The binder covers a stretch of β-sheet and its flanking loops on a DUF5655 domain-containing protein from Eubacteriales. Tryptophans and a histidine lie on the strands, while the loops supply lysines and arginines. The binder is a 66-residue minibinder that meets this surface mainly with its third and fourth helices.

Target sequence: MDQEKLDLFFAKKPQLKSLFLTLDGMLRQRYGSLFFKVQKSQISFCDPRPFCWVWLPIRDGIKGRPEEYLVVSFGLDHEIRHSRLIEAVEPYPGRWTHHTIVSKETELDEELMGWILEAHEWMVNK

Starting binder: MKTKEEILKEIEEFYKKKFGRTPEKFEALKKFDIEDLEDLRDDFYFNYGEEAFSRFEALLEELEEQ

Computed backbone of the complex, before any changes:
């Protein structure tokens, strides 16, 4: 874990770091070899290939979005249609990347974790 | 192994596909090392869409202000 890079990533939104760490802890309970990579615009969860991504808000005040949130993203071999999804895209045939909003720990729930676990299974079985 | 220039070309081509042009601030990406550029290229492969492009544009704005 690169603590310095993680602190810098959350420097403008330090309150969101705890939400990220809760997600990390939940995923780490299931996957002993899991790690995350702090990148310029996102954090990727890997085991060892990436399967879940975390993004900061682009800007404040986007209508329909909470004031503070993370975008949590995952790829599946099919499209989910659900009100929690802010976007679902097919960057290439057979891959559907989904973007969701998480603003509080209660939103790291069984529904979201189920989707992320499914994305992990798909990554492993490819 | 691709060179930095080859990876920059791939990023440019993904952006052109969406917007029909090279970003005005594209040259600022030359400040990144090859690993960071590979990560950005992979964002387009894995996460293509309005969310990913908007964050890329915000990153370019930040680089120009430094």
């Amino acid at each position: 874990m690169d603590q310095e890079k993680l602190d810098l990533f959350f420097a403008k939104k330090p309150q969101l770091k705890s939400l990220f760490l809760t997600l990390d802890g939940m995923l780490r309970q299931r996957y002993g070899s899991l790690f995350f990579k702090v990148q310029k615009s996102q954090i990727s969860f890997c085991d060892p290939r990436p399967f879940c991504w975390v993004w900061l808000p682009i800007r404040d005040g986007i209508k329909g979005r909470p004031e503070e949130y993370l975008v949590v993203s995952f790829g599946l071999d099919h499209e989910i249609r659900h009100s929690r999804l802010i976007e679902a895209v097919e960057p290439y045939p057979g891959r559907w990347t989904h973007h969701t909003i998480v603003s509080k720990e209660t939103e790291l729930d069984e529904e979201l974790m189920g989707w992320i676990l499914e994305a992990h299974e798909w990554m492993v079985n490819k | 192994m691709k060179t930095k220039e080859e990876i920059l070309k791939e990023i440019e081509e993904f952006y052109k596909k969406k917007f029909g042009r090279t970003p005005e601030k594209f040259e600022a990406l030359k400040k990144f090392d090859i690993e960071d550029l590979e990560d950005l290229r992979d964002d387009f492969y894995f996460n293509y869409g309005e969310e990913a492009f908007s964050r890329f544009e915000a990153l370019l704005e930040e680089l120009e202000e430094q």

All structures here are models, and the effects on binding are computed estimates that no experiment has tested. Each variant is built on the incumbent, the best design so far, and compared with it. Swaps always refer to the binder.

The first variant makes p.Leu59Phe and p.Glu62Asp in helix 4, where the leucine grazes target Lys40 and the glutamate grazes target Lys12. It is predicted to weaken binding. The model finds no reliable placement for it, which such marginal contacts do little to explain.

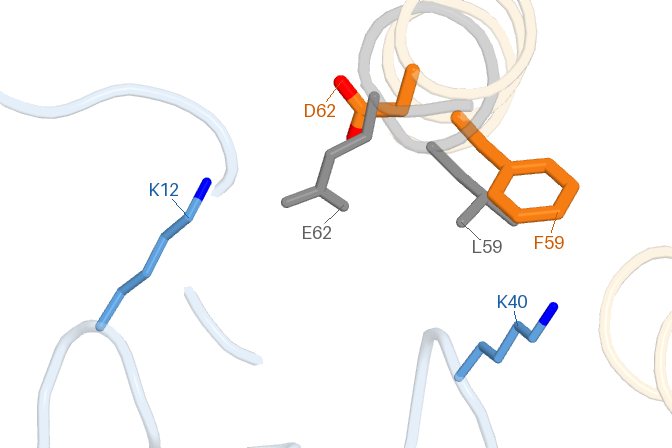
Swaps p.Leu59Phe and p.Glu62Asp near target Lys12 and Lys40, with old side chains gray, new ones orange and target residues blue. Each close-up shows one of several predicted models, with close polar atoms joined by dashes; the text counts only contacts that most of the models share.

Next, p.Glu51Arg and p.Arg55Glu exchange charges within helix 4. Binder Glu51 forms a salt bridge with target Arg65, rests on His99 and makes a backbone hydrogen bond to the like-charged Glu87. Binder Arg55 lies against target Trp55 and Ile58, near Arg65, and bonds to the Leu56 backbone. The exchange is inferior by the score and docks uncertainly. Net charge is unchanged, so the placement of these side chains probably matters.

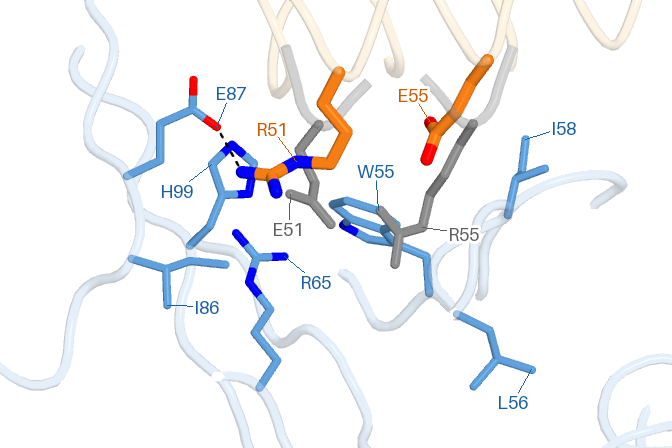
Swaps p.Glu51Arg and p.Arg55Glu among target Trp55, Ile58, Arg65 and Glu87.

With p.Glu51Trp and p.Glu62Thr, an indole replaces the partner of target Arg65, and the side chain near target Lys12 is shortened. The pair is expected to reduce affinity. No clear binding mode emerges, perhaps because aromatic bulk cannot stand in for the ion pair.

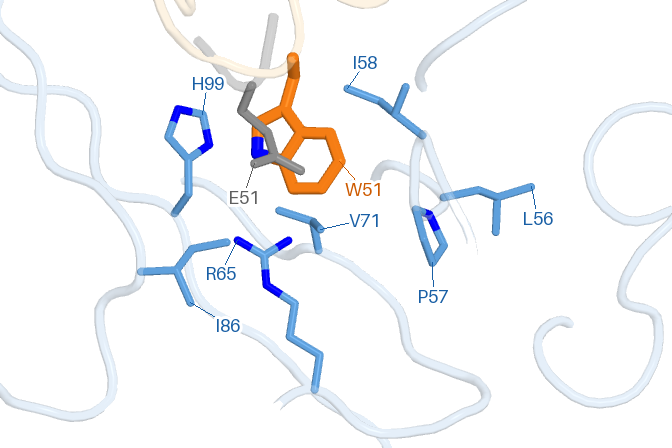
Swap p.Glu51Trp beside target Ile58, Arg65, Ile86 and His99.

The swaps p.Asp36Asn and p.Glu51Pro remove the acids paired with target Lys40 and Arg65, respectively. They are predicted to be deleterious, and the complex is poorly defined. Lost attraction to the basic loops is a plausible cause, though neither swap is tested alone.

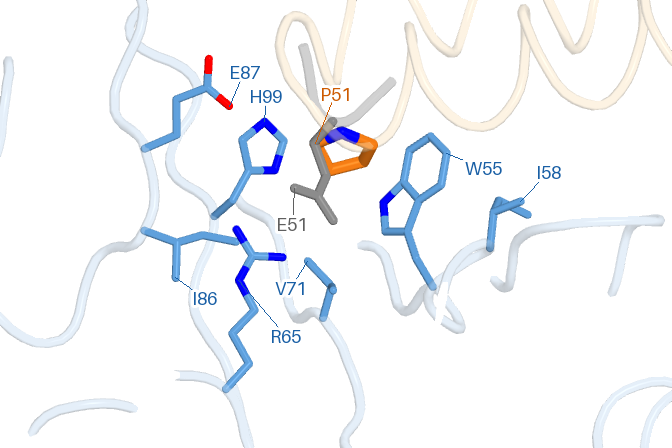
Swap p.Glu51Pro with target Arg65, Glu87 and His99.

Another variant combines p.Asp39Glu with p.Glu51Arg. Binder Asp39, in helix 3, pairs with target Lys37 and leans on Gln39, while binder Glu51 engages target Arg65. By the score, the result is inferior. Its position on the target is unresolved, but an arginine facing Arg65 could well be repelled.

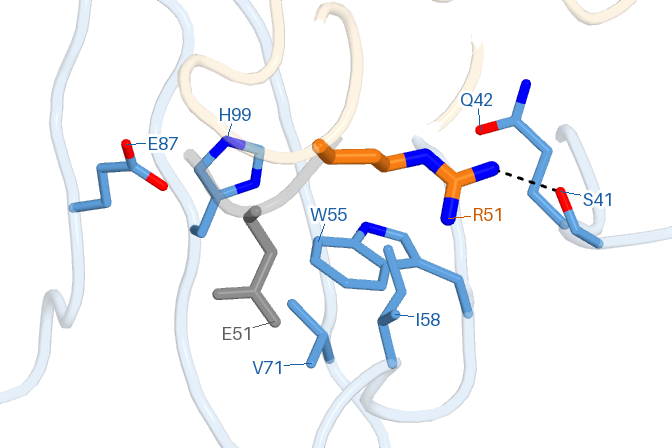
Swap p.Glu51Arg with target Trp55, Glu87 and His99.

In p.Asp39Thr with p.Gly49Tyr, the partner of target Lys37 changes along with a loop glycine that skims target Glu87 and Val89. Binding is predicted to diminish, and no dependable arrangement is found. The lost charge could be responsible, as could a large ring in a turn that may need glycine's flexibility.

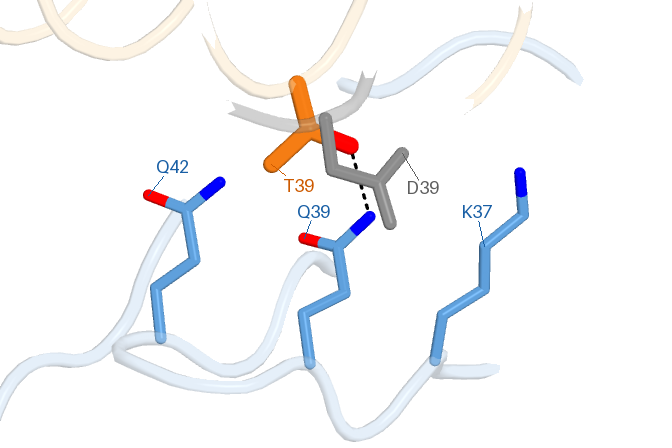
Swap p.Asp39Thr near target Lys37, Gln39 and Gln42.

Helix 3 then takes p.Asp36Lys and p.Phe46Leu. The aspartate pairs with target Lys40; the phenylalanine sits against target Pro50, Trp53 and Arg95, with backbone hydrogen bonds to Arg95 and Thr97. This variant is predicted to weaken binding. It has no settled placement, and setting a lysine opposite Lys40 is one likely liability.

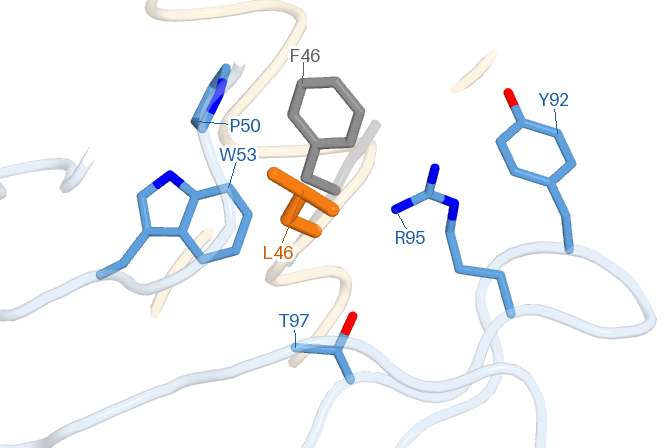
Swap p.Phe46Leu among target Pro50, Trp53, Arg95 and Thr97.

The same p.Phe46Leu now accompanies p.Asp43Asn, at a helix 3 aspartate that hydrogen-bonds to target Ser41 and Gln42. The combination is predicted to strengthen binding and becomes the incumbent. Binder Asn43 bonds to target Gln39 and Trp53 while still touching Gln42, and the leucine keeps the ring's contacts apart from target Pro50. An amide can both donate and accept hydrogen bonds, which may suit this uncharged polar patch. Credit cannot be divided, but the result points to p.Asp36Lys as the previous variant's problem.

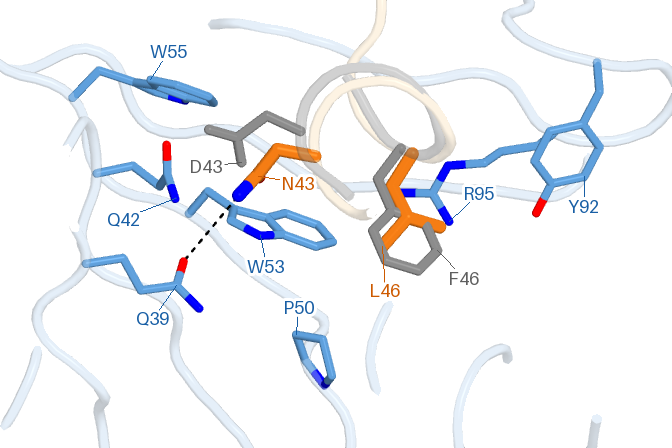
Swaps p.Phe46Leu and p.Asp43Asn with target Gln39, Gln42, Trp53 and Arg95.

The pair p.Tyr48Phe and p.Ser54Glu alters a loop tyrosine resting on target Pro91 and a helix 4 serine against target Ile58. It is expected to enhance affinity, and both swaps are kept. Binder Glu54 retains the Ile58 contact and reaches target Arg59, whereas the phenylalanine only brushes target Val89 and Pro91. The new salt bridge to Arg59 is the most visible explanation, although it is not isolated.

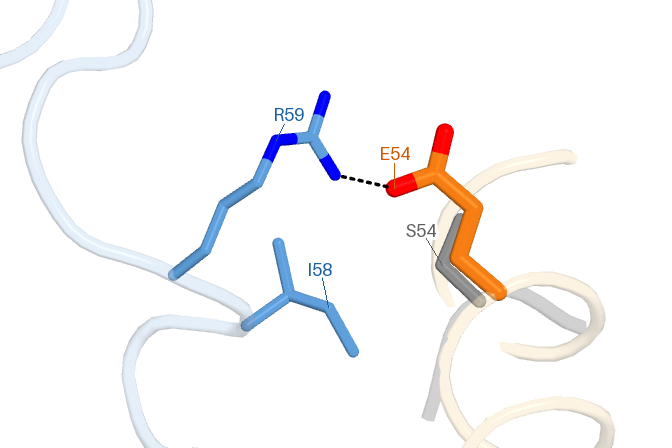
Swap p.Ser54Glu beside target Ile58 and Arg59.

The swaps p.Asn43Ile and p.Asn47Ile make helix 3 more hydrophobic. In the incumbent, binder Asn43 touches target Gln42 and Trp55, and binder Asn47 nestles against target Trp53, Trp55 and Thr97, hydrogen-bonding to Arg95 and Thr97. The change is predicted to be deleterious. Both isoleucines reach target Trp55, and Ile47 also meets target His99, but the binder shifts, losing its salt bridge to Lys37 and its packing against Lys40. The amides may help hold the helix in register.

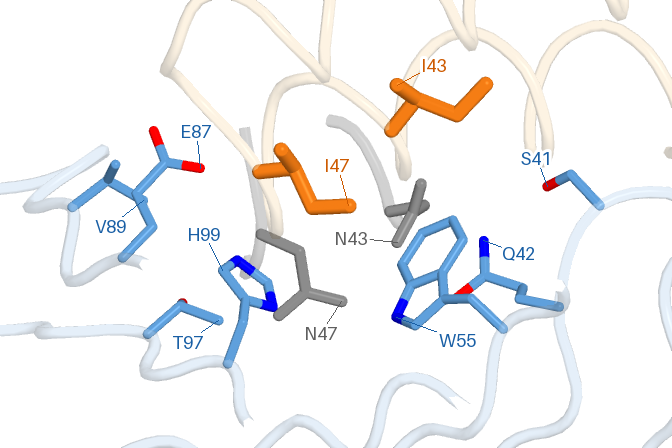
Swaps p.Asn47Ile and p.Asn43Ile with target Gln42, Trp55, Thr97 and His99.

On its own, p.Phe32Leu trims a loop residue lying against target Lys40. It is superior by the score and carries forward. Leucine keeps that contact, so an aromatic ring seems unnecessary. The contacts do not explain the gain, particularly as binder Asp36 loses its salt bridge to the same lysine.

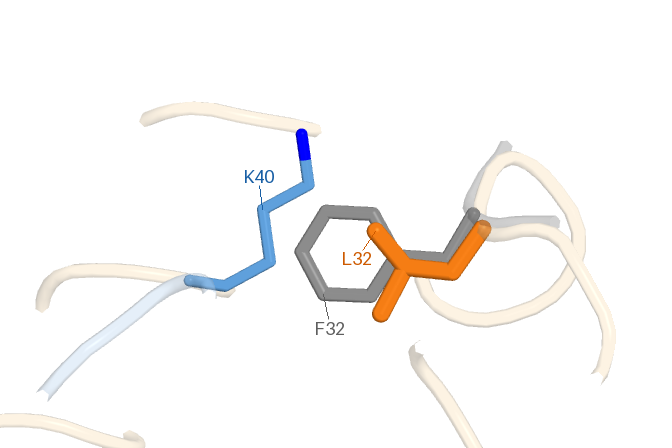
Swap p.Phe32Leu against target Lys40.

At the start of helix 4 come p.Glu50Pro and p.Ala52Asn. The glutamate makes a backbone hydrogen bond to target Glu87, and the alanine sits on target Trp55. Together they are predicted to diminish binding sharply, and the binder cannot be placed with confidence. A larger, polar group may fit poorly against the indole, but this variant cannot separate the swaps.

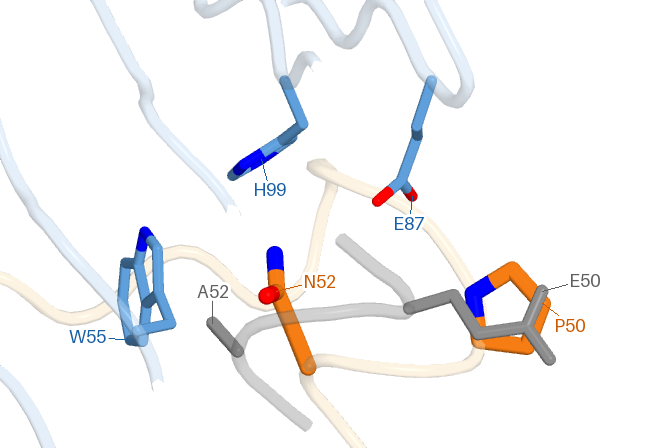
Swaps p.Ala52Asn and p.Glu50Pro, laid onto the incumbent's pose, with target Trp55, Glu87 and His99.

The swap p.Ala52Asn, facing target Trp55, is next joined by p.Tyr45Met, at a helix 3 tyrosine touching target Tyr92. This is predicted to be about neutral, and the incumbent stays. The asparagine still meets Trp55, while the methionine only grazes target Pro91. The binder moves, bringing its Phe14 onto target Pro91 and Tyr92 but giving up the Lys37 salt bridge, so gains and losses may cancel.

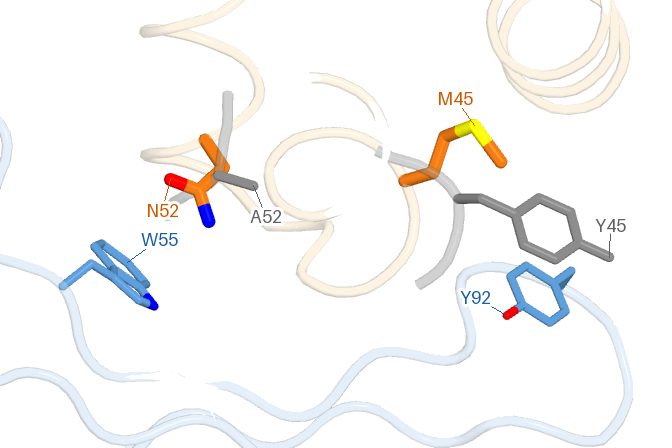
Swaps p.Tyr45Met and p.Ala52Asn near target Trp55 and Tyr92.

Acids enter helix 3 with p.Asn43Asp and p.Leu46Glu, where the asparagine contacts target Gln42 and the leucine contacts target Trp53 and Arg95. The variant is expected to reduce affinity. The glutamate gains a salt bridge to target Arg95 and a hydrogen bond to Tyr92 but leaves Trp53, and the aspartate hardly reaches Gln42. Packing elsewhere against target Trp53, Trp55 and Ile86 also loosens, which probably outweighs the new polar contacts.

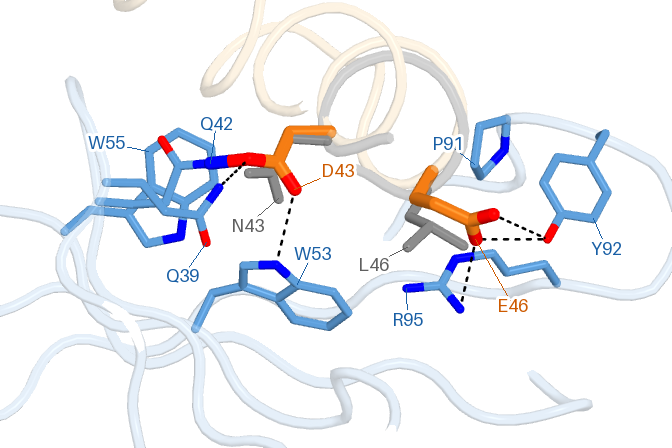
Swaps p.Leu46Glu and p.Asn43Asp with target Gln42, Trp53, Tyr92 and Arg95.

Then p.Phe44Leu, at a helix 3 position with no lasting target contact, is paired with p.Glu50Pro, at the residue whose backbone bonds to target Glu87. The pair is predicted to be beneficial and gives the new incumbent. Binder Pro50 and Glu51 both now press against Glu87. Proline often suits a helix's first turn, and here it removes an acid near another acid, though the leucine may also contribute. Evidently the proline is tolerated in this company, unlike in its pairing with p.Ala52Asn.

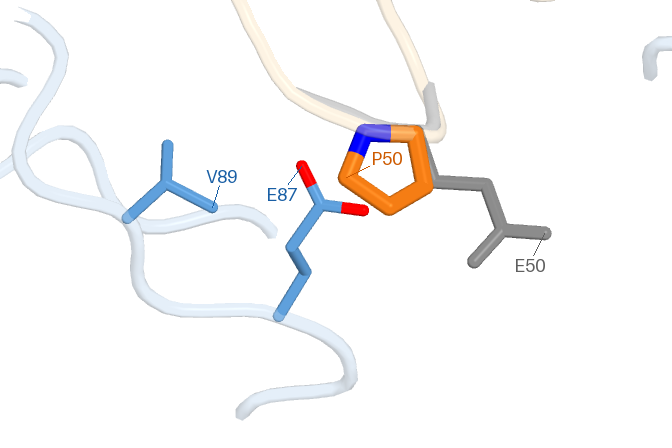
Swap p.Glu50Pro beside target Glu87 and Val89.

The single swap p.Asp36Glu adds a methylene to the acid lying against target Lys40. It is far inferior by the score. The glutamate scarcely reaches the lysine, binder Asn43 loses a hydrogen bond to target Gln42, and binder Glu51 no longer packs against target Ile86 and Glu87. With charge conserved, side-chain length seems to be what matters.

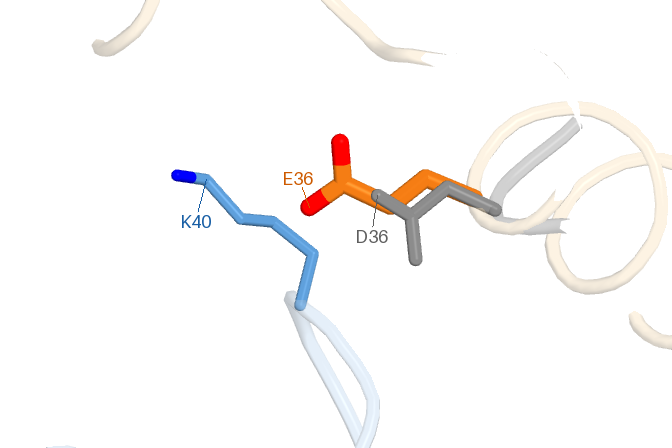
Swap p.Asp36Glu next to target Lys40.

The combination of p.Tyr45Met and p.Ala52Asn returns on the present incumbent, where the tyrosine only skims target Pro91 and Tyr92 and the alanine rests on target Trp55. This time it is predicted to weaken binding greatly. Both new side chains make only glancing contacts, and binder Asp39 leaves target Lys37 for Ser41. The compensating contacts of binder Phe14 are not gained here, which may account for the difference.

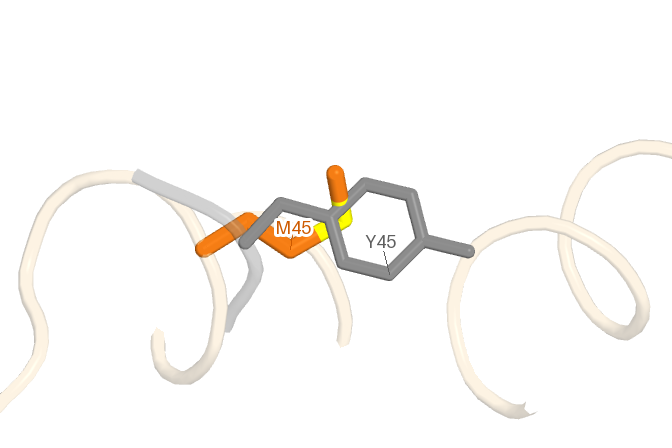
Swap p.Tyr45Met, with no target residue close enough to draw.

Taken alone, p.Tyr45Met replaces the ring at the fringe of target Pro91 and Tyr92. It is predicted to be strongly deleterious, with no convincing docked arrangement. On this incumbent, then, the methionine suffices for a large loss. Such light contacts do not explain it, though the tyrosine might support the binder's own fold.

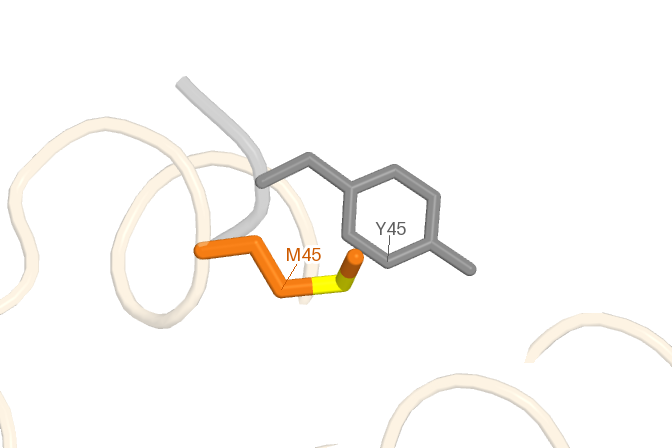
Swap p.Tyr45Met alone, with no target residue near enough to show.

The best design overall carries p.Phe32Leu, p.Asp43Asn, p.Phe44Leu, p.Phe46Leu, p.Tyr48Phe, p.Glu50Pro and p.Ser54Glu. It is far superior to the start by the score, and its interface is predicted with confidence.

Final binder: MKTKEEILKEIEEFYKKKFGRTPEKFEALKKLDIEDLEDLRDNLYLNFGPEAFERFEALLEELEEQ

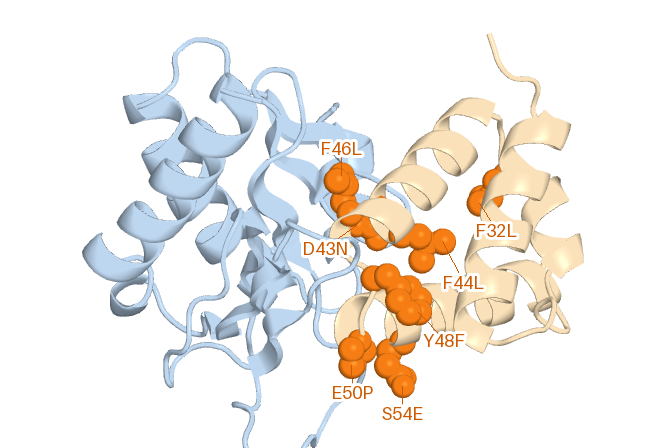
The final complex, with the target pale blue, the binder pale orange and side chains that differ from the start as orange spheres.

The predictions favor a binder that offers acids to the target's basic rim and uncharged side chains to its aromatic center. At the rim, binder Asp39, Glu51 and Glu54 pair with target Lys37, Arg65 and Arg59, respectively, while the short binder Asp36 joins Leu32 and Leu59 against target Lys40. In the center, the binder's amides Asn43 and Asn47 combine hydrogen bonds with packing over the target's tryptophans. Binder Leu46 rests on target Arg95 and makes backbone bonds to Arg95 and Thr97. From helix 4, binder Ala52 and Arg55 cover target Trp55, and binder Pro50 meets target Glu87.

The clearest things to avoid, each predicted from a single swap on the best design, are lengthening binder Asp36 to glutamate and replacing binder Tyr45 with methionine. Paired swaps argue more tentatively against replacing binder Asp39 or Glu51, putting isoleucines at 43 and 47, placing acids at 43 and 46, or enlarging Ala52 to asparagine. In these models, a new salt bridge seems to pay when the packing around it survives.